# Shaping a minibinder for a Thermoprotei nucleotide-binding protein

The target is a nucleotide-binding protein from Thermoprotei.

Target sequence: MQRKKTLRVLFDTNFLLLPARYNLNIIEGIADLLNSPYEPVVLYSTIRELRKLAERGGKIGRFSRLALKICEKLVILNDAEIEGDVDQKIVELATKLGLIVATNDVELRRKLREKGVSVIFFREKDRRLDIEGDPYYNK

Starting binder sequence: QPPPYDEAEFARFMRFIREVSPDGRHADDTGRVLLQQVFPRLARNSPAVLARMRRELAAQGLLADDDQ

Computed backbone of the complex, before any changes:
Amino acid sequence: MQRKKTLRVLFDTNFLLLPARYNLNIIEGIADLLNSPYEPVVLYSTIRELRKLAERGGKIGRFSRLALKICEKLVILNDAEIEGDVDQKIVELATKLGLIVATNDVELRRKLREKGVSVIFFREKDRRLDIEGDPYYNK
Amino acid sequence: QPPPYDEAEFARFMRFIREVSPDGRHADDTGRVLLQQVFPRLARNSPAVLARMRRELAAQGLLADDDQ
Repeated sequence: MQRKKTLRVLFDTNFLLLPARYNLNIIEGIADLLNSPYEPVVLYSTIRELRKLAERGGKIGRFSRLALKICEKLVILNDAEIEGDVDQKIVELATKLGLIVATNDVELRRKLREKGVSVIFFREKDRRLDIEGDPYYNK
Repeated sequence: QPPPYDEAEFARFMRFIREVSPDGRHADDTGRVLLQQVFPRLARNSPAVLARMRRELAAQGLLADDDQ
């Protein structure tokens, strides 16, 4: 069956901190997991969260500054007209646009799965990326 | 004879290193992630790029201890 569109993966804040914490290649790791090229995307609100964290000292500041450099390779989605907190914006956009979401937040993952949104997450015990849901079914 | 990687891209990589790790601490870890995620063409020459990064940071007095 011929594929009709490129998959898109929306990264949340904590997922973008994983490369620094675990020396993890999230861009290529997700391509391997999907066995397909994809477009990595991030919300403008997520970048604002990272900018605030980047001003802090210690590990969180360094990891967030590194995440911001990774974000220069991502497509930024404008979420200014969407109401609610960042998690609500993620659920709304992923549902409407058929995005896959990369997150390790258990409650956000539950909400996304209730809407049929596929979720990529990092299994900390195994140090591996995994996916819940079929990225080609219902997007 | 130029190195097997682009000098302008290496200069950008070094700028990112200084912005993420301004004191040079953890520069090797930062450099490995940047090569993997941001600079895939430089990453083809990762050992040489990281070795040069370490020399340039040392010339600036930033390599102080084991985390470099």

All structures and outcomes here are computed predictions, with no measurements behind them.

## The contact faces of helices 1 and 2

What happens when the starting binder takes E19A in helix 1 and Q37E in helix 2?

Predicted affinity decreases sharply, and the candidate has no reliable bound structure. Originally, binder E19 forms a salt bridge with target K69, while binder Q37 hydrogen-bonds to the backbone of target L24. Alanine lacks the charge, and glutamate cannot donate a hydrogen bond as an amide does, so either loss could matter.

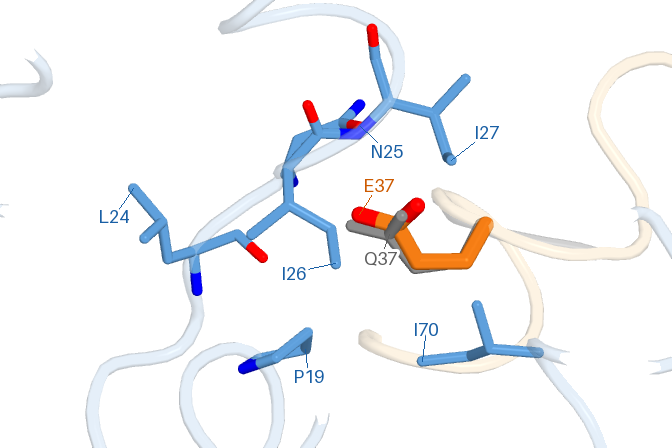
Q37E is laid onto the earlier design's pose near target L24, N25 and I70, with the old side chain gray, the new one orange and target residues blue. Only one of the repeated predictions is pictured each time, with dashes for its possible hydrogen bonds; the description keeps to bonds found in a majority of the models.

How does the binder fare with S21G in a loop and T30V in helix 2?

It comes out far behind the start in the prediction and cannot be placed with confidence. Binder S21 only grazes target R62, and binder T30 brushes target R62 and L66, so lost contacts explain little. Glycine may loosen the loop, but neither change is tested alone.

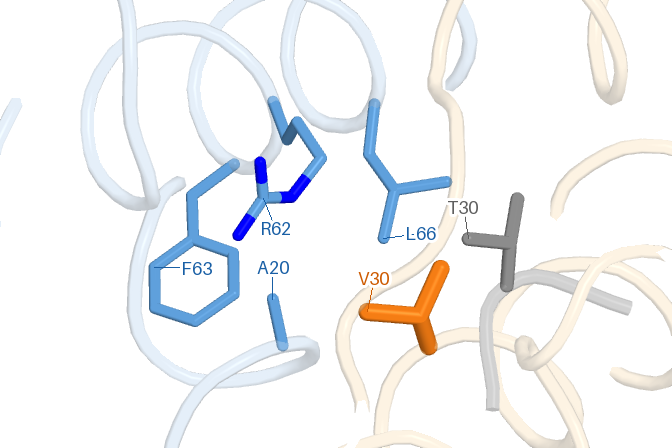
T30V is shown with target A20, R62, F63 and L66.

What does F16I, in helix 1, do on its own?

It is predicted to weaken binding greatly. The binder's phenylalanine rests against target K69, whose long hydrocarbon stem offers a packing surface. With isoleucine, no convincing complex emerges. Its branching close to the backbone may fit poorly here, though the contacts do not establish that.

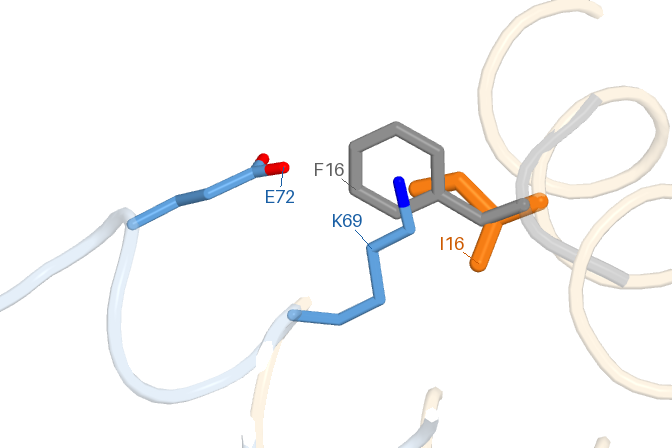
F16I appears beside target K69 and E72.

And if helix 2 carries both L34Y and Q36N?

This candidate scores far below the start, which remains the current lead, and its position on the target is uncertain. Binder L34 lies against target L66 and K69, whereas binder Q36 only skims target N23, L24 and N25. A bulky tyrosine could crowd the leucine's site, but the shorter amide may also contribute.

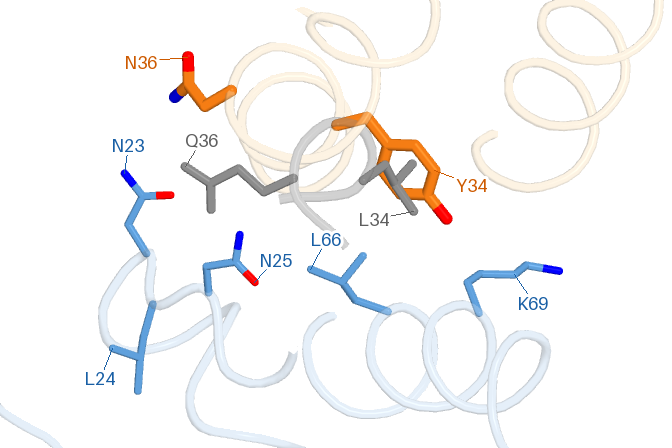
L34Y and Q36N are overlaid on the earlier design's pose, with target N23, L24, N25, L66 and K69.

What comes of pairing T30V with Q36S, both in helix 2?

Predicted affinity increases, and this candidate becomes the current lead. Binder V30 now packs against target R62, which threonine hardly reached. Binder S36 makes a backbone hydrogen bond with target N25, where glutamine had only a glancing contact. Both suggest a more closely seated helix, though the credit cannot be divided between them.

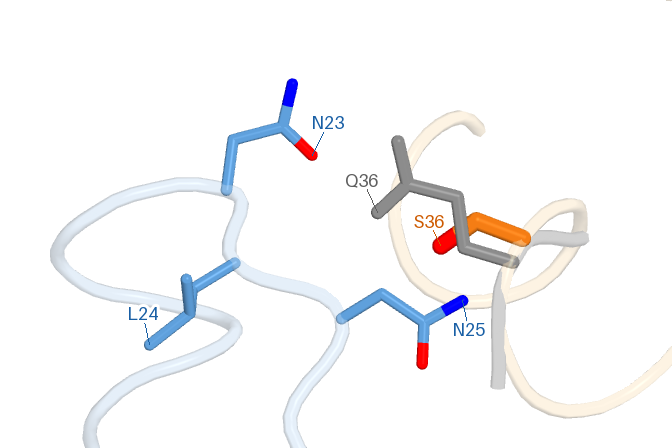
Q36S is shown next to target N23, L24 and N25.

How does the current lead respond to E7Q in helix 1 together with S36Q?

The pair is predicted to be strongly deleterious, leaving no dependable binding arrangement. Binder E7 has no lasting contact with the target, and binder S36 has its backbone hydrogen bond with target N25. Removing a negative charge could reduce attraction to this lysine- and arginine-rich site, but direct contacts do not explain so large a drop.

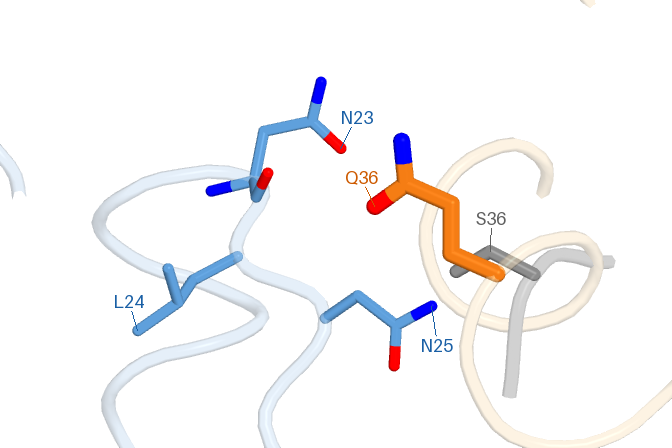
S36Q is drawn with target N23, L24 and N25.

What about E19D in helix 1 and L34I in helix 2?

Together they are predicted to weaken binding severely, and the binder's placement becomes unclear. In the current lead, binder E19 has a salt bridge to target K69 and a backbone hydrogen bond with target R65, while binder L34 meets target L66 and K69. Aspartate shortens the reach and isoleucine moves the branch point, so geometry may matter even when charge and hydrophobicity are preserved.

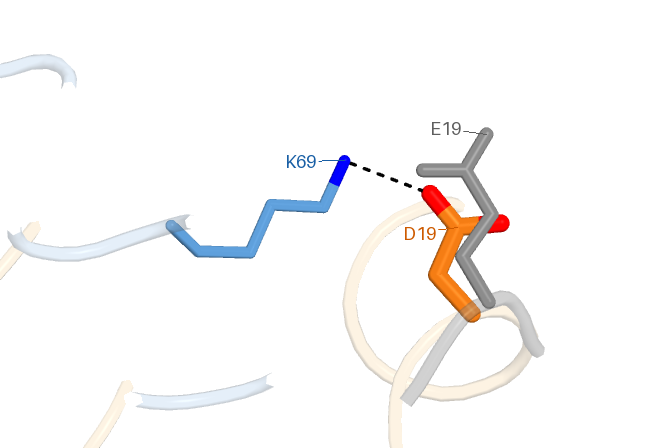
E19D appears alongside target K69.

## Helix 2 and the target's N23–N25 loop

Where does S36Q leave the binder when accompanied by S46A in helix 3?

The candidate comes out ahead in the prediction, and both changes are kept. The binder's restored Q36 retains the backbone hydrogen bond with target N25, and position 46 has no steady target contact before or after. The contacts do not explain the gain, although alanine might stabilize helix 3. Since S36Q fares so differently alongside E7Q, the accompanying change appears to matter.

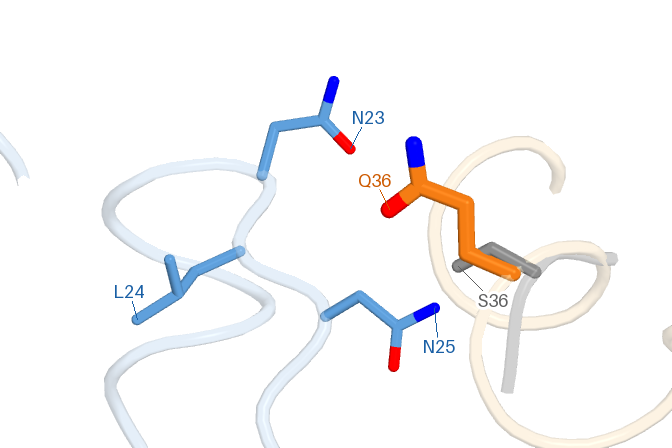
S36Q is shown by target residues N23, L24 and N25.

What follows from Q37N, which shortens a helix 2 side chain by one carbon?

The change is predicted to strengthen binding and joins the current lead. Binder Q37 hydrogen-bonds to the backbone of target L24, and asparagine bonds to the backbones of both L24 and I26. It gives up packing against target P19 but still touches N25 and I70. Nearby, binder Q36 gains a hydrogen bond to target N23 and packing against N25. The shorter amide probably lets the helix settle closer to the loop.

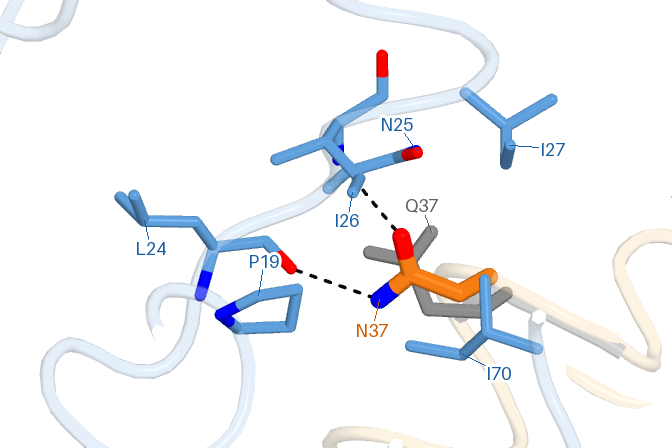
Q37N is drawn among target P19, L24, N25, I26 and I70.

What is the effect of Q36A, one position earlier?

It is predicted to be neutral, so the current lead keeps Q36. Alanine loses the hydrogen bond to target N23 but preserves the packing and backbone hydrogen bond with target N25, and binder V33 picks up contact with target N23. The glutamine's amide therefore seems dispensable.

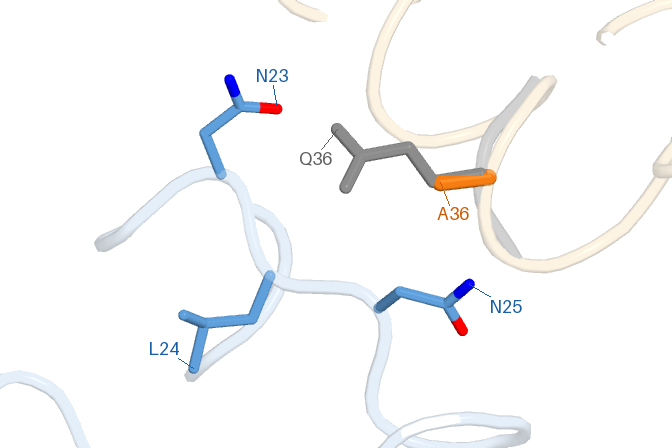
Q36A appears with target N23, L24 and N25.

How does N37Y in helix 2 compare with the current lead?

It scores far below, without a trustworthy model of the complex. The small amide of binder N37 bonds to the backbone of target L24 and I26. A tyrosine ring probably cannot reproduce that geometry or fit the space beside target N25 and I70.

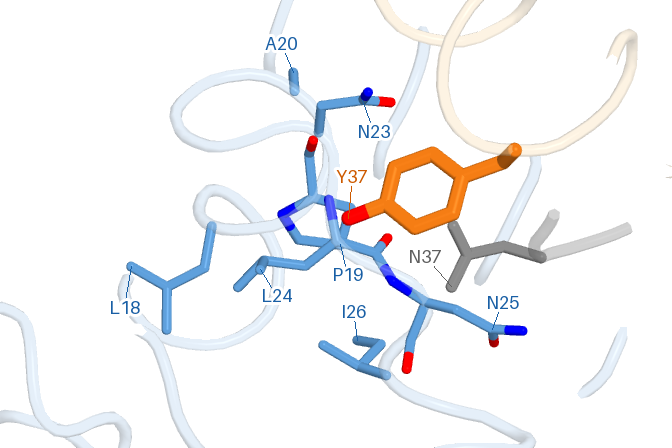
N37Y is superimposed on the earlier design's pose near target P19, L24, N25 and I26.

## Along the target helix from R62 to K73

What if helix 1 takes F16Y and E19R together?

Predicted affinity decreases steeply, and no clear docking emerges. Binder F16 and E19 both lean on target K69, the glutamate also pairing with its charge. Arginine would turn that attraction into repulsion, a plausible cause, though the hydroxyl added by tyrosine cannot be ruled out.

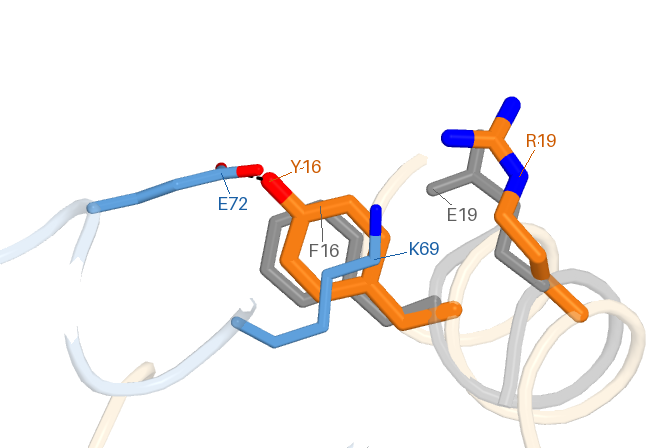
F16Y and E19R are shown with target K69 and E72.

How does V20D, also in helix 1, turn out?

It comes out far behind in the prediction. Binder V20 nestles against target R65, L66 and K69, with a backbone hydrogen bond to R65. Aspartate gains a salt bridge to K69 but loses that hydrogen bond and the L66 contact. Elsewhere, binder V30 and N37 lose their packing against target R62 and N25, respectively, and binder Q36 loses its bond to target N23. A charge in this hydrophobic spot seems to unsettle the wider interface, costing more than the salt bridge returns.

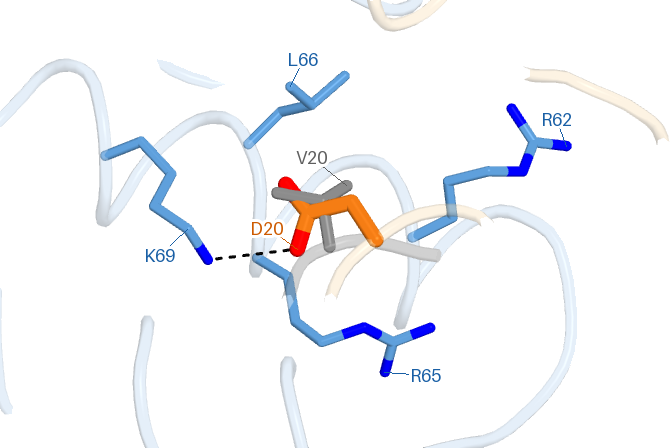
V20D is drawn beside target R62, R65, L66 and K69.

What does V33F bring to helix 2?

It is predicted to be highly deleterious, and the candidate cannot be docked reliably. Binder V33 fits against target P19 and L66, both nonpolar. Phenylalanine is also nonpolar but much larger, so lack of room is the likely difficulty.

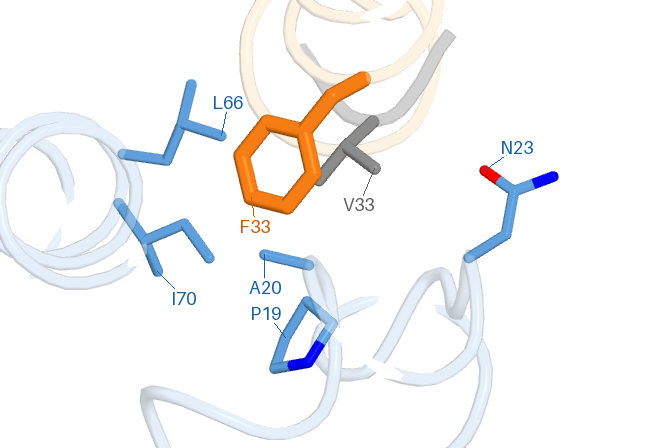
V33F appears among target P19, A20, N23, L66 and I70.

What results from combining E19Q in helix 1 with L34Y in helix 2?

The candidate scores far below the current lead, with its binding position unresolved. Glutamine removes the charge that binder E19 offers target K69, and tyrosine adds bulk where binder L34 meets target L66 and K69. Every candidate altering either position falls far back, but each carries a second change, so individual blame remains uncertain.

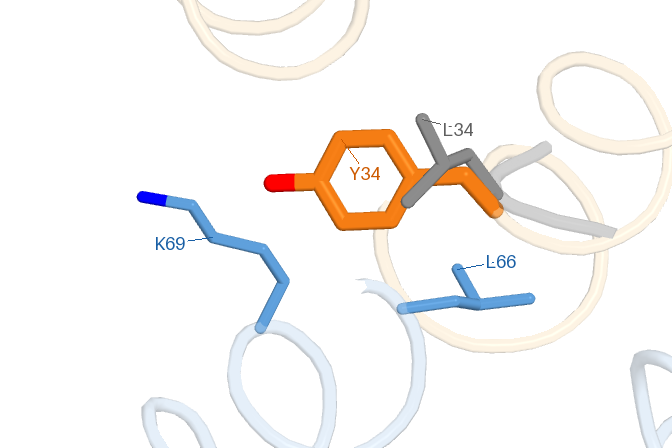
L34Y is shown next to target L66 and K69.

And V30D, in helix 2?

Predicted affinity stays about the same, and the current lead retains V30. Valine's packing against target R62 gives way to a salt bridge with that arginine and contact with target L66, while binder F16 gains contact with target E72. Arginine has both a hydrocarbon stem and a charged tip, which may be why either partner serves.

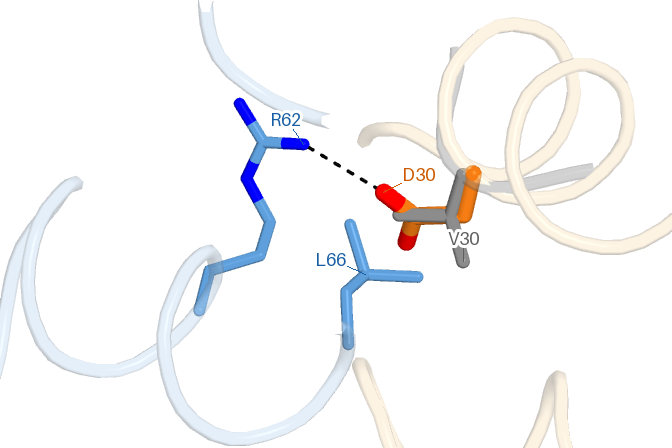
V30D is drawn with target R62 and L66.

How do F16S in helix 1 and V38A in helix 2 play out?

They come out roughly level in the prediction and are not carried forward. Binder S16 still touches target K69, and binder A38 trades valine's contact with target I70 for packing and a backbone hydrogen bond with K73. Binder E19 adds a backbone hydrogen bond with target R65, and binder V33 reaches target A20 and N23. However, binder V20 loses target K69, and binder Q36 its bond to target N23. The smaller side chains may allow a shift in which gains offset losses.

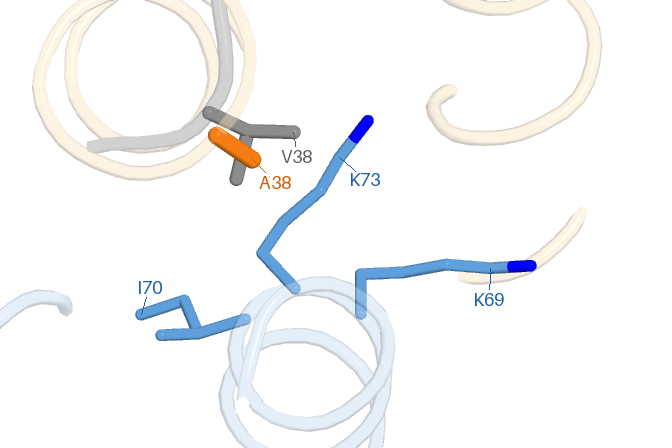
V38A appears near target K69, I70 and K73.

What happens with V20E in helix 1 and V38W in helix 2?

The pair is predicted to weaken binding substantially, and no credible bound arrangement is found. Binder V20 sits against target R65, L66 and K69, and binder V38 against target I70. Glutamate may repeat the trouble seen with V20D, and tryptophan may be too large, but their effects cannot be separated.

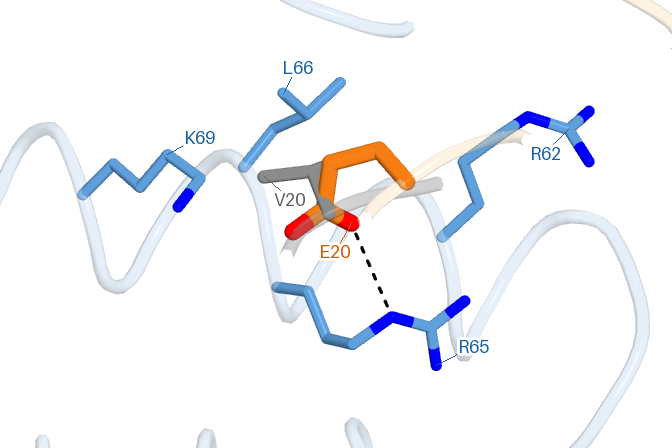
V20E is shown with target R62, R65, L66 and K69.

## The interface as a whole

The best design is the Q37N candidate, which differs from the start by T30V, Q37N and S46A and comes out far ahead of it in the prediction, with a confidently modelled interface.

Its sequence: QPPPYDEAEFARFMRFIREVSPDGRHADDVGRVLLQNVFPRLARNAPAVLARMRRELAAQGLLADDDQ

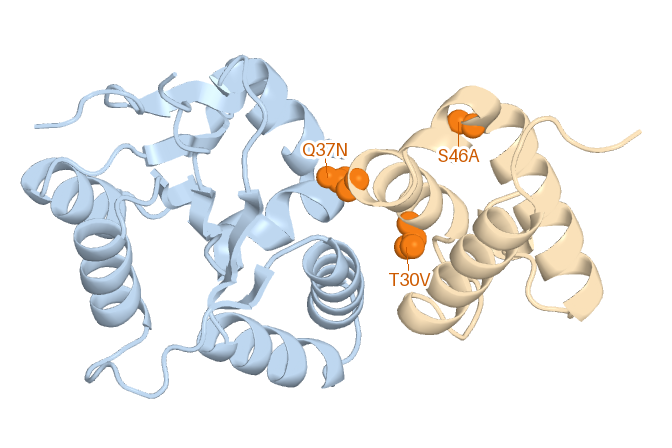
The whole final complex shows the target in pale blue and the binder in pale orange, with side chains that differ from the start as orange spheres.

What does this target want from a binder?

The predictions favor asparagine at binder position 37, bonding to the backbone of target L24 and I26. They also favor compact hydrophobic side chains around target L66: valine at binder positions 20 and 33 and, on the evidence of paired changes only, leucine at 34. With the same caveat, they favor glutamate at binder position 19, opposite target K69.

Other binder positions allow more freedom. Position 30 accepts valine or aspartate against target R62, and position 36 keeps its backbone hydrogen bond as glutamine, serine or alanine. F16 and V38 can become serine and alanine together, so an aromatic ring at 16 is not always needed.

The predictions most clearly disfavor isoleucine at binder position 16, aspartate at 20 and large aromatic rings at 33 or 37. Paired changes also counsel against extra bulk at 34 or 38, and against shortening, neutralizing or reversing the acid at 19.